Substitutions in an antibody Fv designed against a BrnT family toxin

A tryptophan on one of the target's strands was the most distinctive residue of this site, sitting beside a second tryptophan and a run of smaller hydrophobic side chains. The target was a bacterial BrnT family toxin, and the binder was an antibody Fv. Every structure and every change in binding described here was computed, and none was measured.

Target sequence: MEFEWSEEMRLSTLEVRGIDFVDMQDLFDGRLVLTYDSPRGAEQRWITIGKIDGKFYAVVWTVRIDRIRIISARRARHGEEGRYRMLYD

Starting design: VH: EVQLVQSGAEVKKPGSSVKVSCKASGGRFISHAISWVRQAPGQGLEWMGVILLLFDRTNYAQKFQGRVTITADESTSTAYMELSSLRSEDTAVYYCARSSSPLFTGYFEYWGQGTLVTVSS VL: NFMLTQPHSVSESPGKTVTISCTRSSGSILRGFVQWYQQRPGSAPTTVIYEDDKRPSGVPDRFSGSIDSSSNSASLTISGLKTEDEADYYCQSVDARKRVKVFGGGTKLTVL

A model of the two together, with the target as the first chain:
């Protein structure tokens, strides 16, 4: 499985939020995650919430042919973490 | 418009195998999961397993583990379910269903028309 | 795994309201979204409720879903019953950790 992103967006997110899209690939390795629809106009997008090294992240993504395109990444909100724990803990 | 078209009805002998196909048209094949669900005559729906196409991963219900194999061919947008060591209890209509999400957690948004498999001696 | 228990059959008159229950045998009903599927005789199932209480496009708003955590159950409610609603109804949830889907036993709705 292969990933892509805007390199400008990756570097900006890393600088501003301390979050690297490279590390967010771990959310797609088969681990327990939550996924919601997050459409933007005609483009189908998803938001995936999951845990990496004890911390919760939210990743907005879409599919390009056979690649996952990571669009944005942030820390999960308190309610998103709570939902995850309710389902899996 | 999404459409799932399954292969035709089959009659099989006990101990043999069956492979049912499910051709998807419309939408992006790889962006979804494909589940297989069966229904014995007069009975309810029974989930057999799923293939997560984007991730090339499968999960099977414990009851079918070791007898079922779910595969896909991306070039033809076709999923397959093979059930081995058939018994008379495997007589059922077999459905494919396309999930709303590339992940396990999606619901069955579209269903195939069903394929009757009859196992008789 | 857990089981989802539904009444075997329910019946009600046209224009009235019916509620079909779906009770989870172990673990909280909140640990997985509940879907509801309608199956008319001789046809493949179709989705009437997803993610506990959401309707797919084209499903009338007289179909609604709800969750009751105190009884560990989900419910499908159909108001303004029509004869075309006569069908089998299945609830479905998940064991998210084991990644398996579980159907209820099904409920035959008769509209008299």
């Amino acid at each position: 499985m292969e990933f892509e992103w805007s390199e400008e967006m990756r570097l900006s997110t890393l600088e501003v939020r301390g979050i690297d899209f490279v590390d967010m690939q771990d959310l797609f390795d088969g681990r327990l995650v939550l996924t919601y629809d997050s459409p933007r106009g005609a483009e189908q997008r998803w938001i995936t919430i999951g845990k990496i090294d004890g911390k919760f992240y939210a990743v907005v993504w879409t599919v390009r042919i056979d690649r996952i395109r990571i669009i944005s990444a942030r820390r999960a909100r308190h309610g998103e973490e709570g939902r995850y724990r309710m389902l899996y803990d | 418009e999404v459409q799932l078209v399954q292969s035709g009805a089959e009659v099989k002998k006990p101990g043999s195998s069956v492979k049912v196909s499910c051709k998807a048209s419309g939408g992006r094949f790889i962006s979804h999961a494909i589940s297989w669900v069966r229904q014995a005559p007069g009975q309810g729906l029974e989930w057999m397993g799923v293939i997560l196409l984007l991730f090339d991963r499968t999960n099977y219900a414990q009851k079918f583990q070791g007898r079922v194999t779910i595969t896909a061919d991306e070039s033809t947008s076709t999923a397959y379910m093979e059930l081995s060591s058939l018994r008379s209890e495997d007589t059922a209509v077999y459905y494919c269903a396309r999930s709303s999400s590339p992940l396990f957690t999606g619901y069955f948004e579209y269903w195939g028309q069903g394929t009757l498999v009859t196992v008789s001696s | 795994n857990f089981m989802l228990t539904q009444p075997h059959s329910v019946s009600e008159s046209p224009g009235k309201t019916v509620t079909i229950s779906c009770t989870r045998s172990s673990g909280s009903i909140l640990r997985g979204f509940v879907q509801w599927y309608q199956q008319r005789p001789g046809s493949a199932p179709t989705t009437v409720i997803y993610e506990d209480d959401k309707r797919p496009s084209g499903v009338p708003d007289r179909f609604s879903g709800s969750i009751d955590s105190s009884s560990n159950s989900a419910s499908l409610t159909i108001s303004g019953l029509k004869t075309e609603d006569e069908a089998d109804y299945y609830c479905q949830s998940v064991d998210a950790r084991k990644r398996v889907k579980v159907f209820g036993g099904g409920t035959k709705l008769t509209v008299l």

Numbering is sequential along each chain and follows no antibody scheme. Binder residues carry H: for the heavy chain or L: for the light chain, and residues without a prefix are the target's. The template means the best design so far, on which each trial was built.

In the starting model, H:P102 in CDR-H3 rested on the tryptophans W46 and W61. In CDR-H2, H:L54 lay against W61, V63 and I68, and H:F55 against M1, F28 and I68. Arginines from both chains made hydrogen bonds to the target's backbone.

Trial 1 combined R to W at position H:28 with P to F at position H:102. The predicted effect on binding was strongly detrimental, and the starting design remained the template. H:R28 in CDR-H1 had bonded to the backbone of V63, and H:P102 had sat on the tryptophan pair. The variant could not be placed reliably on the target, so its contacts were unknown. Losing the hydrogen bond, crowding the tryptophans or freeing a loop that proline had stiffened could each have contributed.

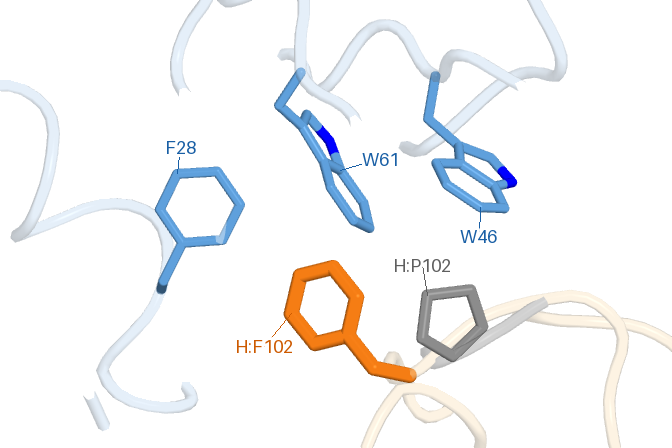
P to F at position H:102, with the old side chain in gray, the new one in orange, and target residues F28, W46 and W61 in blue. The close-ups each come from a single predicted structure, whose polar contacts are dashed; some don't hold up in repeat predictions, and the text doesn't count them.

Trial 2 was R to Y at position H:57. If tested, it was expected to come out far behind the template, and it was dropped. This CDR-H2 arginine had bonded to the backbone of F28 and D29 while lying against D29. The tyrosine version gave no dependable binding geometry. A rigid, neutral ring was probably a poor replacement for a flexible, positive donor next to an aspartate.

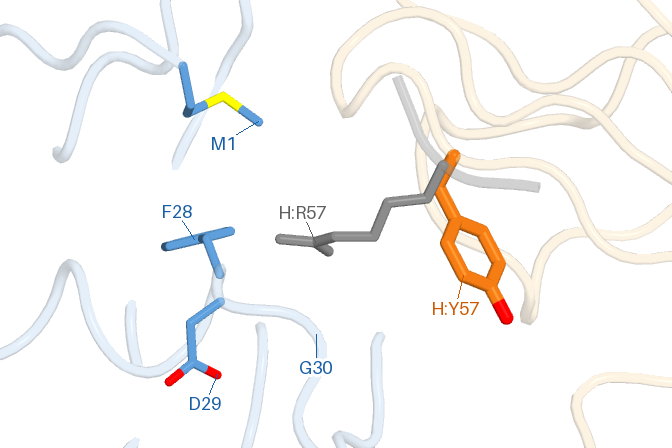
R to Y at position H:57, with target residues M1, F28, D29 and G30.

In trial 3, S to L at position H:101 was evaluated for its effect on binding, and the computed call was unfavorable, so serine stayed. It had made no consistent contact with the target from its place in CDR-H3, and the leucine variant's placement was uncertain. The contacts did not explain the result.

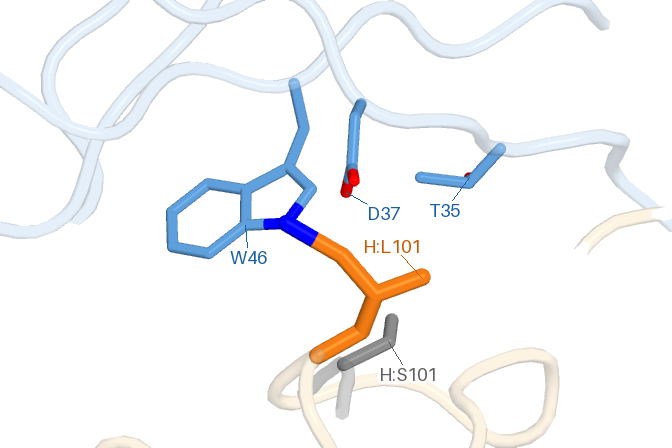
S to L at position H:101, with target residues T35, D37 and W46.

Trial 4 altered the binder by R to F at position L:99. Its modelled grip on the target was greatly loosened, and the substitution was discarded. From CDR-L3, the arginine had bonded to the backbone of G30 and R31 in a target loop. No trustworthy complex emerged with phenylalanine, whose side chain cannot donate hydrogen bonds, which was a likely reason for the loss.

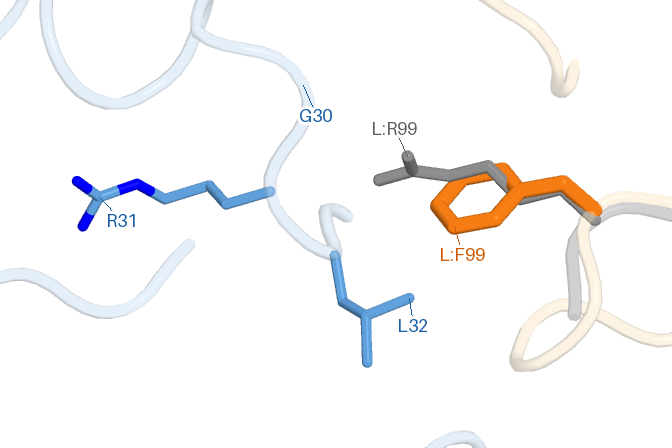
R to F at position L:99, with target residues G30, R31 and L32.

Trial 5 made F to Y at position H:55. The predicted effect on binding was severely detrimental, and phenylalanine was retained. Its ring had nestled against M1, F28 and I68, whereas the variant had no convincing orientation on the target. Tyrosine adds only a hydroxyl, so this hydrophobic spot may have lacked the room or a polar partner for it.

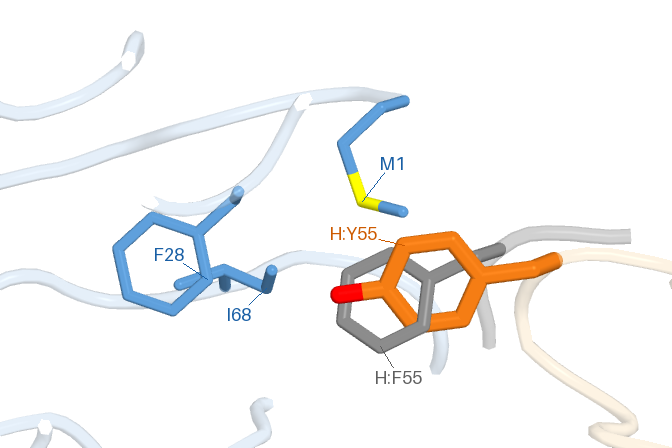
F to Y at position H:55, with target residues M1, F28 and I68.

Trial 6 paired S to I at position H:31 with L to S at position H:103. In a binding test, the pair would be expected to finish far ahead of the template, and it became the new one. H:S31 in CDR-H1 had only grazed V63, while isoleucine packed against both V63 and W46. In CDR-H3, H:L103 had rested on T35, which serine hardly reached, and H:F55 lost its contact with I68. Better cover of the hydrophobic strands was a plausible source of the gain, but so was relief of crowding at H:103, and the trial did not separate them.

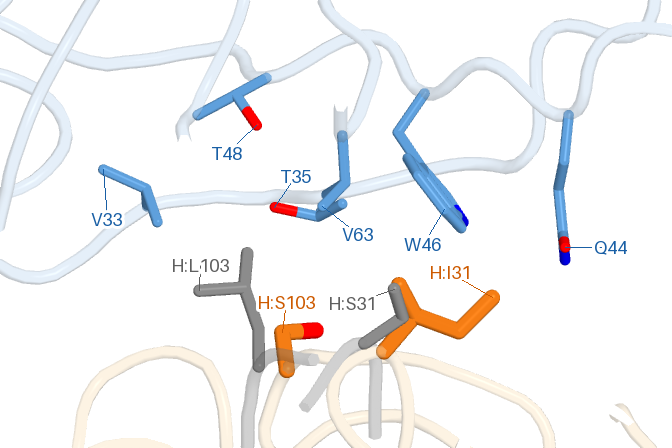
S to I at position H:31 and L to S at position H:103, with target residues including T35, W46 and V63.

In trial 7, S to F at position H:103 was evaluated, and the prediction for binding was unfavorable, leaving serine in place. Where serine had just brushed T35, phenylalanine lay against F28, V33, T35 and W61. The broader contact did not account for a loss. Fitting the ring may have strained the loop or buried the T35 hydroxyl without a partner.

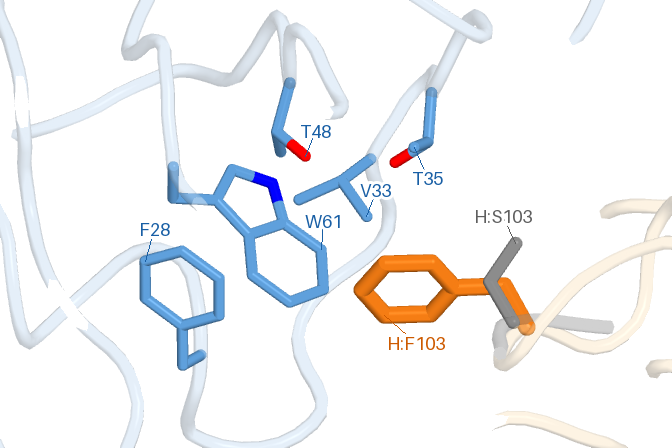
S to F at position H:103, with target residues F28, V33, T35, T48 and W61.

Trial 8 altered the binder by S to L at position H:101, this time alongside H:I31 and H:S103. Its predicted grip was tightened, and the leucine joined the template. Serine had had no lasting contact, whereas leucine lightly touched T35, Y36, D37 and W46, and H:F55 regained I68. The same substitution had been unfavorable in trial 3, so its value depended on the background. Perhaps the smaller residue at H:103 let the loop accommodate it, or H:I31 steadied the surrounding interface.

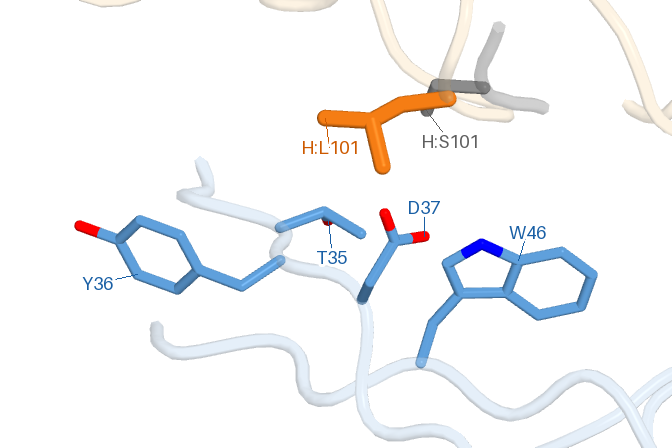
S to L at position H:101, with target residues T35, Y36, D37 and W46.

Trial 9 was P to M at position H:102. Its computed effect on binding was detrimental, and it was not kept. Methionine preserved proline's contacts with W46 and W61 and added T35, so lost packing was not the explanation. Proline restricts the backbone, and it may have held CDR-H3 in a shape that suited the tryptophans.

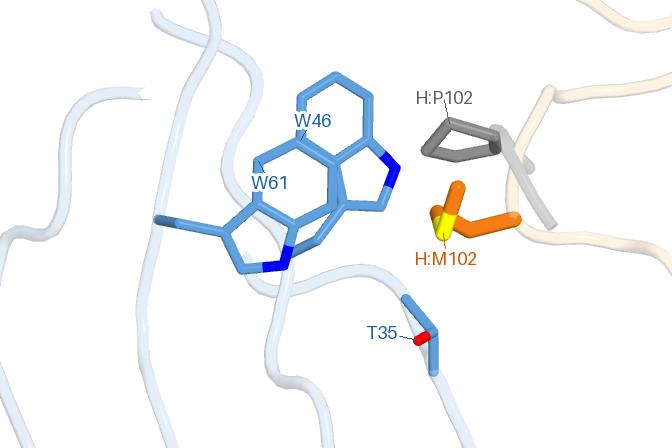
P to M at position H:102, with target residues T35, W46 and W61.

Trial 10 combined L to Q at position H:101 with R to W at position L:31. If tested, this design was expected to fall far behind the template, which stayed unchanged. Glutamine exchanged leucine's light contacts for a hydrogen bond to D37. In CDR-L1, tryptophan gave up arginine's bond to the D89 backbone and only skimmed M86 and L87, while L:L30 came away from M86. A weaker hold on the target's C-terminal end was a reasonable suspect, although the glutamine could have shared the blame.

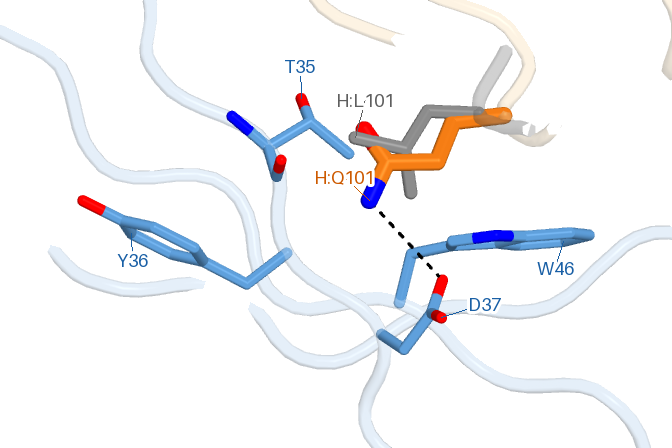
L to Q at position H:101, with target residues T35, Y36, D37 and W46.

In trial 11, R to N at position L:31 and R to F at position L:97 were evaluated together, and the computed call on binding was unfavorable. Neither was carried forward. Asparagine bonded to the backbone of M86 in place of D89. L:R97 in CDR-L3 had lain against Y88 and bonded to its backbone, whereas phenylalanine leaned on L32 instead. H:L54 also lost I68. The new contacts apparently did not make up for the old ones, but the cost could not be assigned to either substitution.

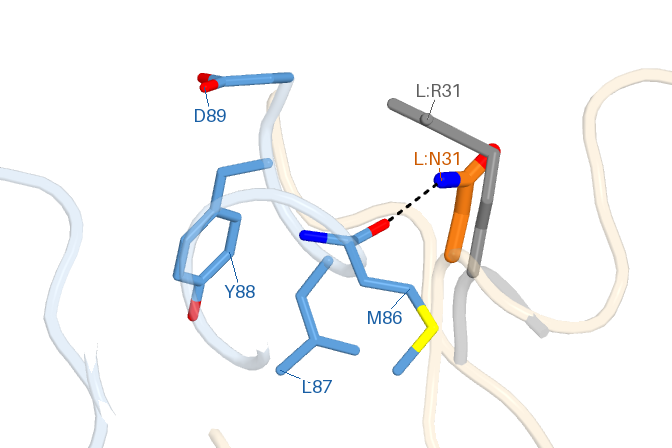
R to N at position L:31, with target residues M86, L87, Y88 and D89.

Trial 12 altered the binder by L to T at position H:101 and S to R at position H:103. Its modelled grip was much loosened, and the template stood. Threonine packed against T35 and W46, which leucine had only brushed. Arginine reached well beyond serine, lying against F28, V33 and T35 and bonding to T35 and the L27 backbone. The H:S100 backbone gained a hydrogen bond to W46, and L:D52 formed a salt bridge with R83. However, H:F55 lost I68 and H:R57 lost its bond to F28. The long side chain may have disturbed the seating of CDR-H2, though neither substitution was tried alone.

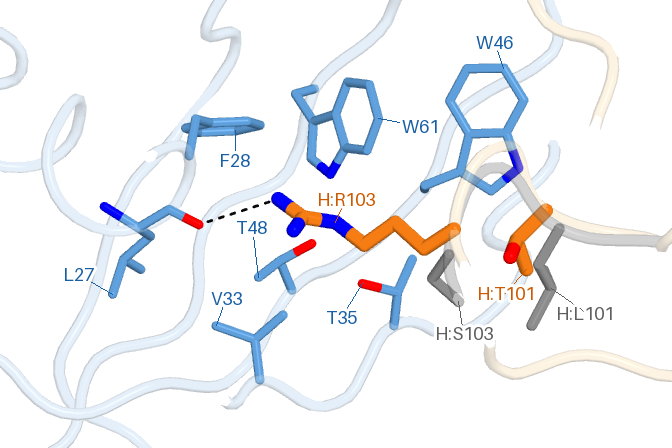
S to R at position H:103 and L to T at position H:101, with target residues including L27, F28, V33, T35 and W46.

Trial 13 was R to K at position L:31. The predicted effect on binding was about neutral, and the template kept arginine. Lysine made the same kind of bond to the backbone of D89, suggesting that either long, positive donor could serve at the target's acidic last residue.

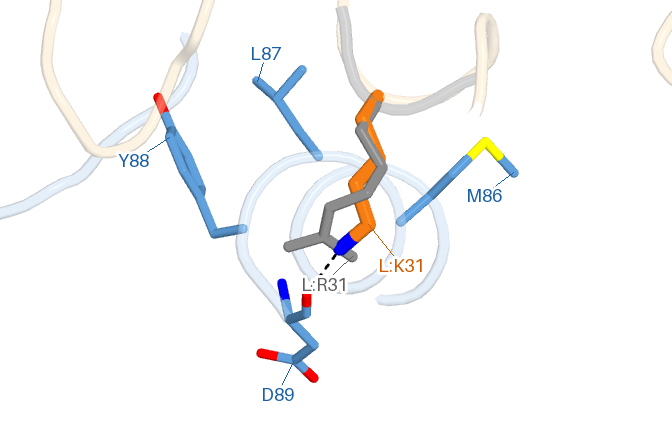
R to K at position L:31, with target residues M86, L87, Y88 and D89.

Trial 14 paired F to Y at position H:55 with S to T at position H:100. If tested, the pair was expected to trail the template by a wide margin, and it was set aside. Tyrosine kept F28 but traded M1 and I68 for G30. Threonine in CDR-H3 added a faint touch on W46 to serine's on D37. H:P102 gained T35, while H:L54 lost V63 and H:R57 lost its bond to F28. Given trial 5, the tyrosine was the likelier cause, possibly because its hydroxyl shifted CDR-H2.

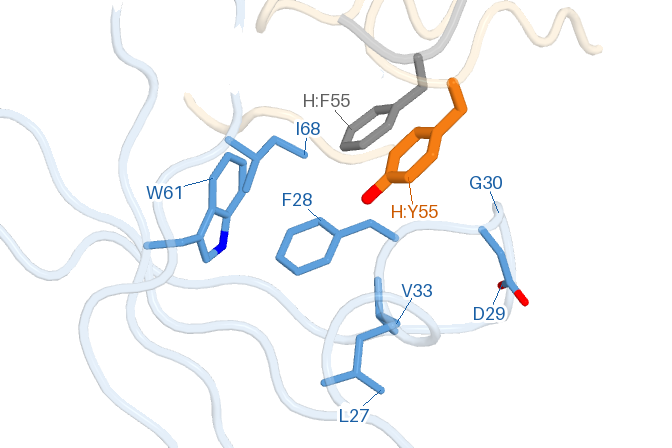
F to Y at position H:55, with target residues including F28, G30 and I68.

In trial 15, T to D at position H:105 was evaluated, and the prediction for binding was favorable, so it entered the template. This CDR-H3 threonine had made only glancing contact with T35 and Y88. Aspartate lay against L34 and bonded to the T35 backbone, although H:F55 again lost I68. Its carboxylate probably suited an available backbone NH on that strand.

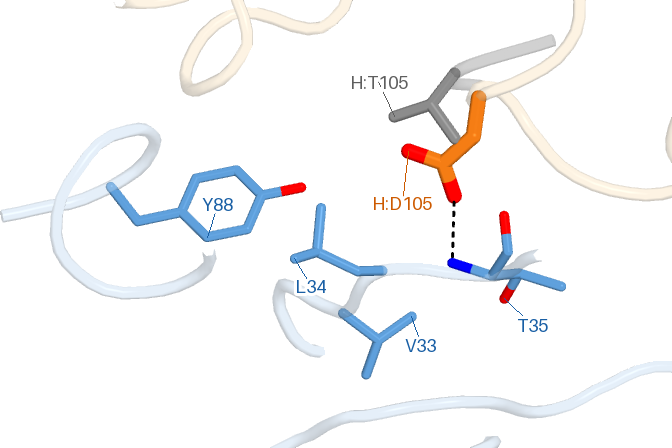
T to D at position H:105, with target residues V33, L34, T35 and Y88.

The design from trial 15 was the best overall, carrying H:I31, H:L101, H:S103 and H:D105 with an unchanged light chain. It was predicted to bind far better than the start, and its interface was modelled with confidence.

Final design: VH: EVQLVQSGAEVKKPGSSVKVSCKASGGRFIIHAISWVRQAPGQGLEWMGVILLLFDRTNYAQKFQGRVTITADESTSTAYMELSSLRSEDTAVYYCARSSLPSFDGYFEYWGQGTLVTVSS VL: NFMLTQPHSVSESPGKTVTISCTRSSGSILRGFVQWYQQRPGSAPTTVIYEDDKRPSGVPDRFSGSIDSSSNSASLTISGLKTEDEADYYCQSVDARKRVKVFGGGTKLTVL

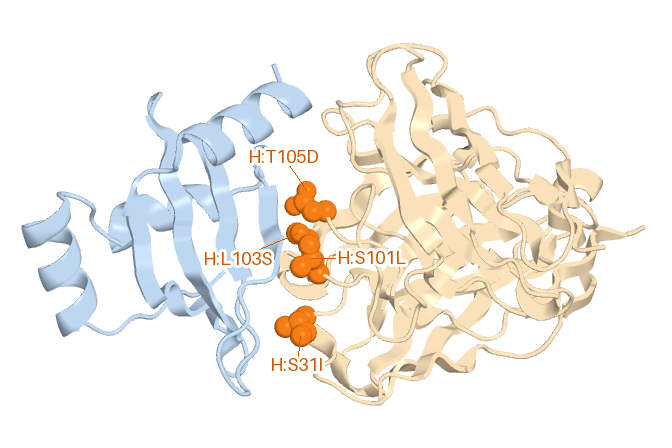
The whole final complex, with the target in pale blue, the binder in pale orange, and side chains that differ from the start as orange spheres.

The predictions favored hydrophobic cover of W46, W61 and V63, supplied by isoleucine at H:31, leucine at H:54 and proline at H:102, with phenylalanine at H:55 against M1 and F28. Near the T35 strand, they favored a small serine at H:103, an aspartate acceptor at H:105, and leucine at H:101 once H:I31 and H:S103 were present. Around that core, they favored keeping long, positive donors to the target's backbone. The evidence was clearest for arginine at H:57 and L:99, came only from paired substitutions at H:28 and L:97, and allowed lysine at L:31. They disfavored aromatic replacements for those arginines, a hydroxyl on H:F55, replacing H:P102, and bulky side chains at H:103, even when these touched more of the target.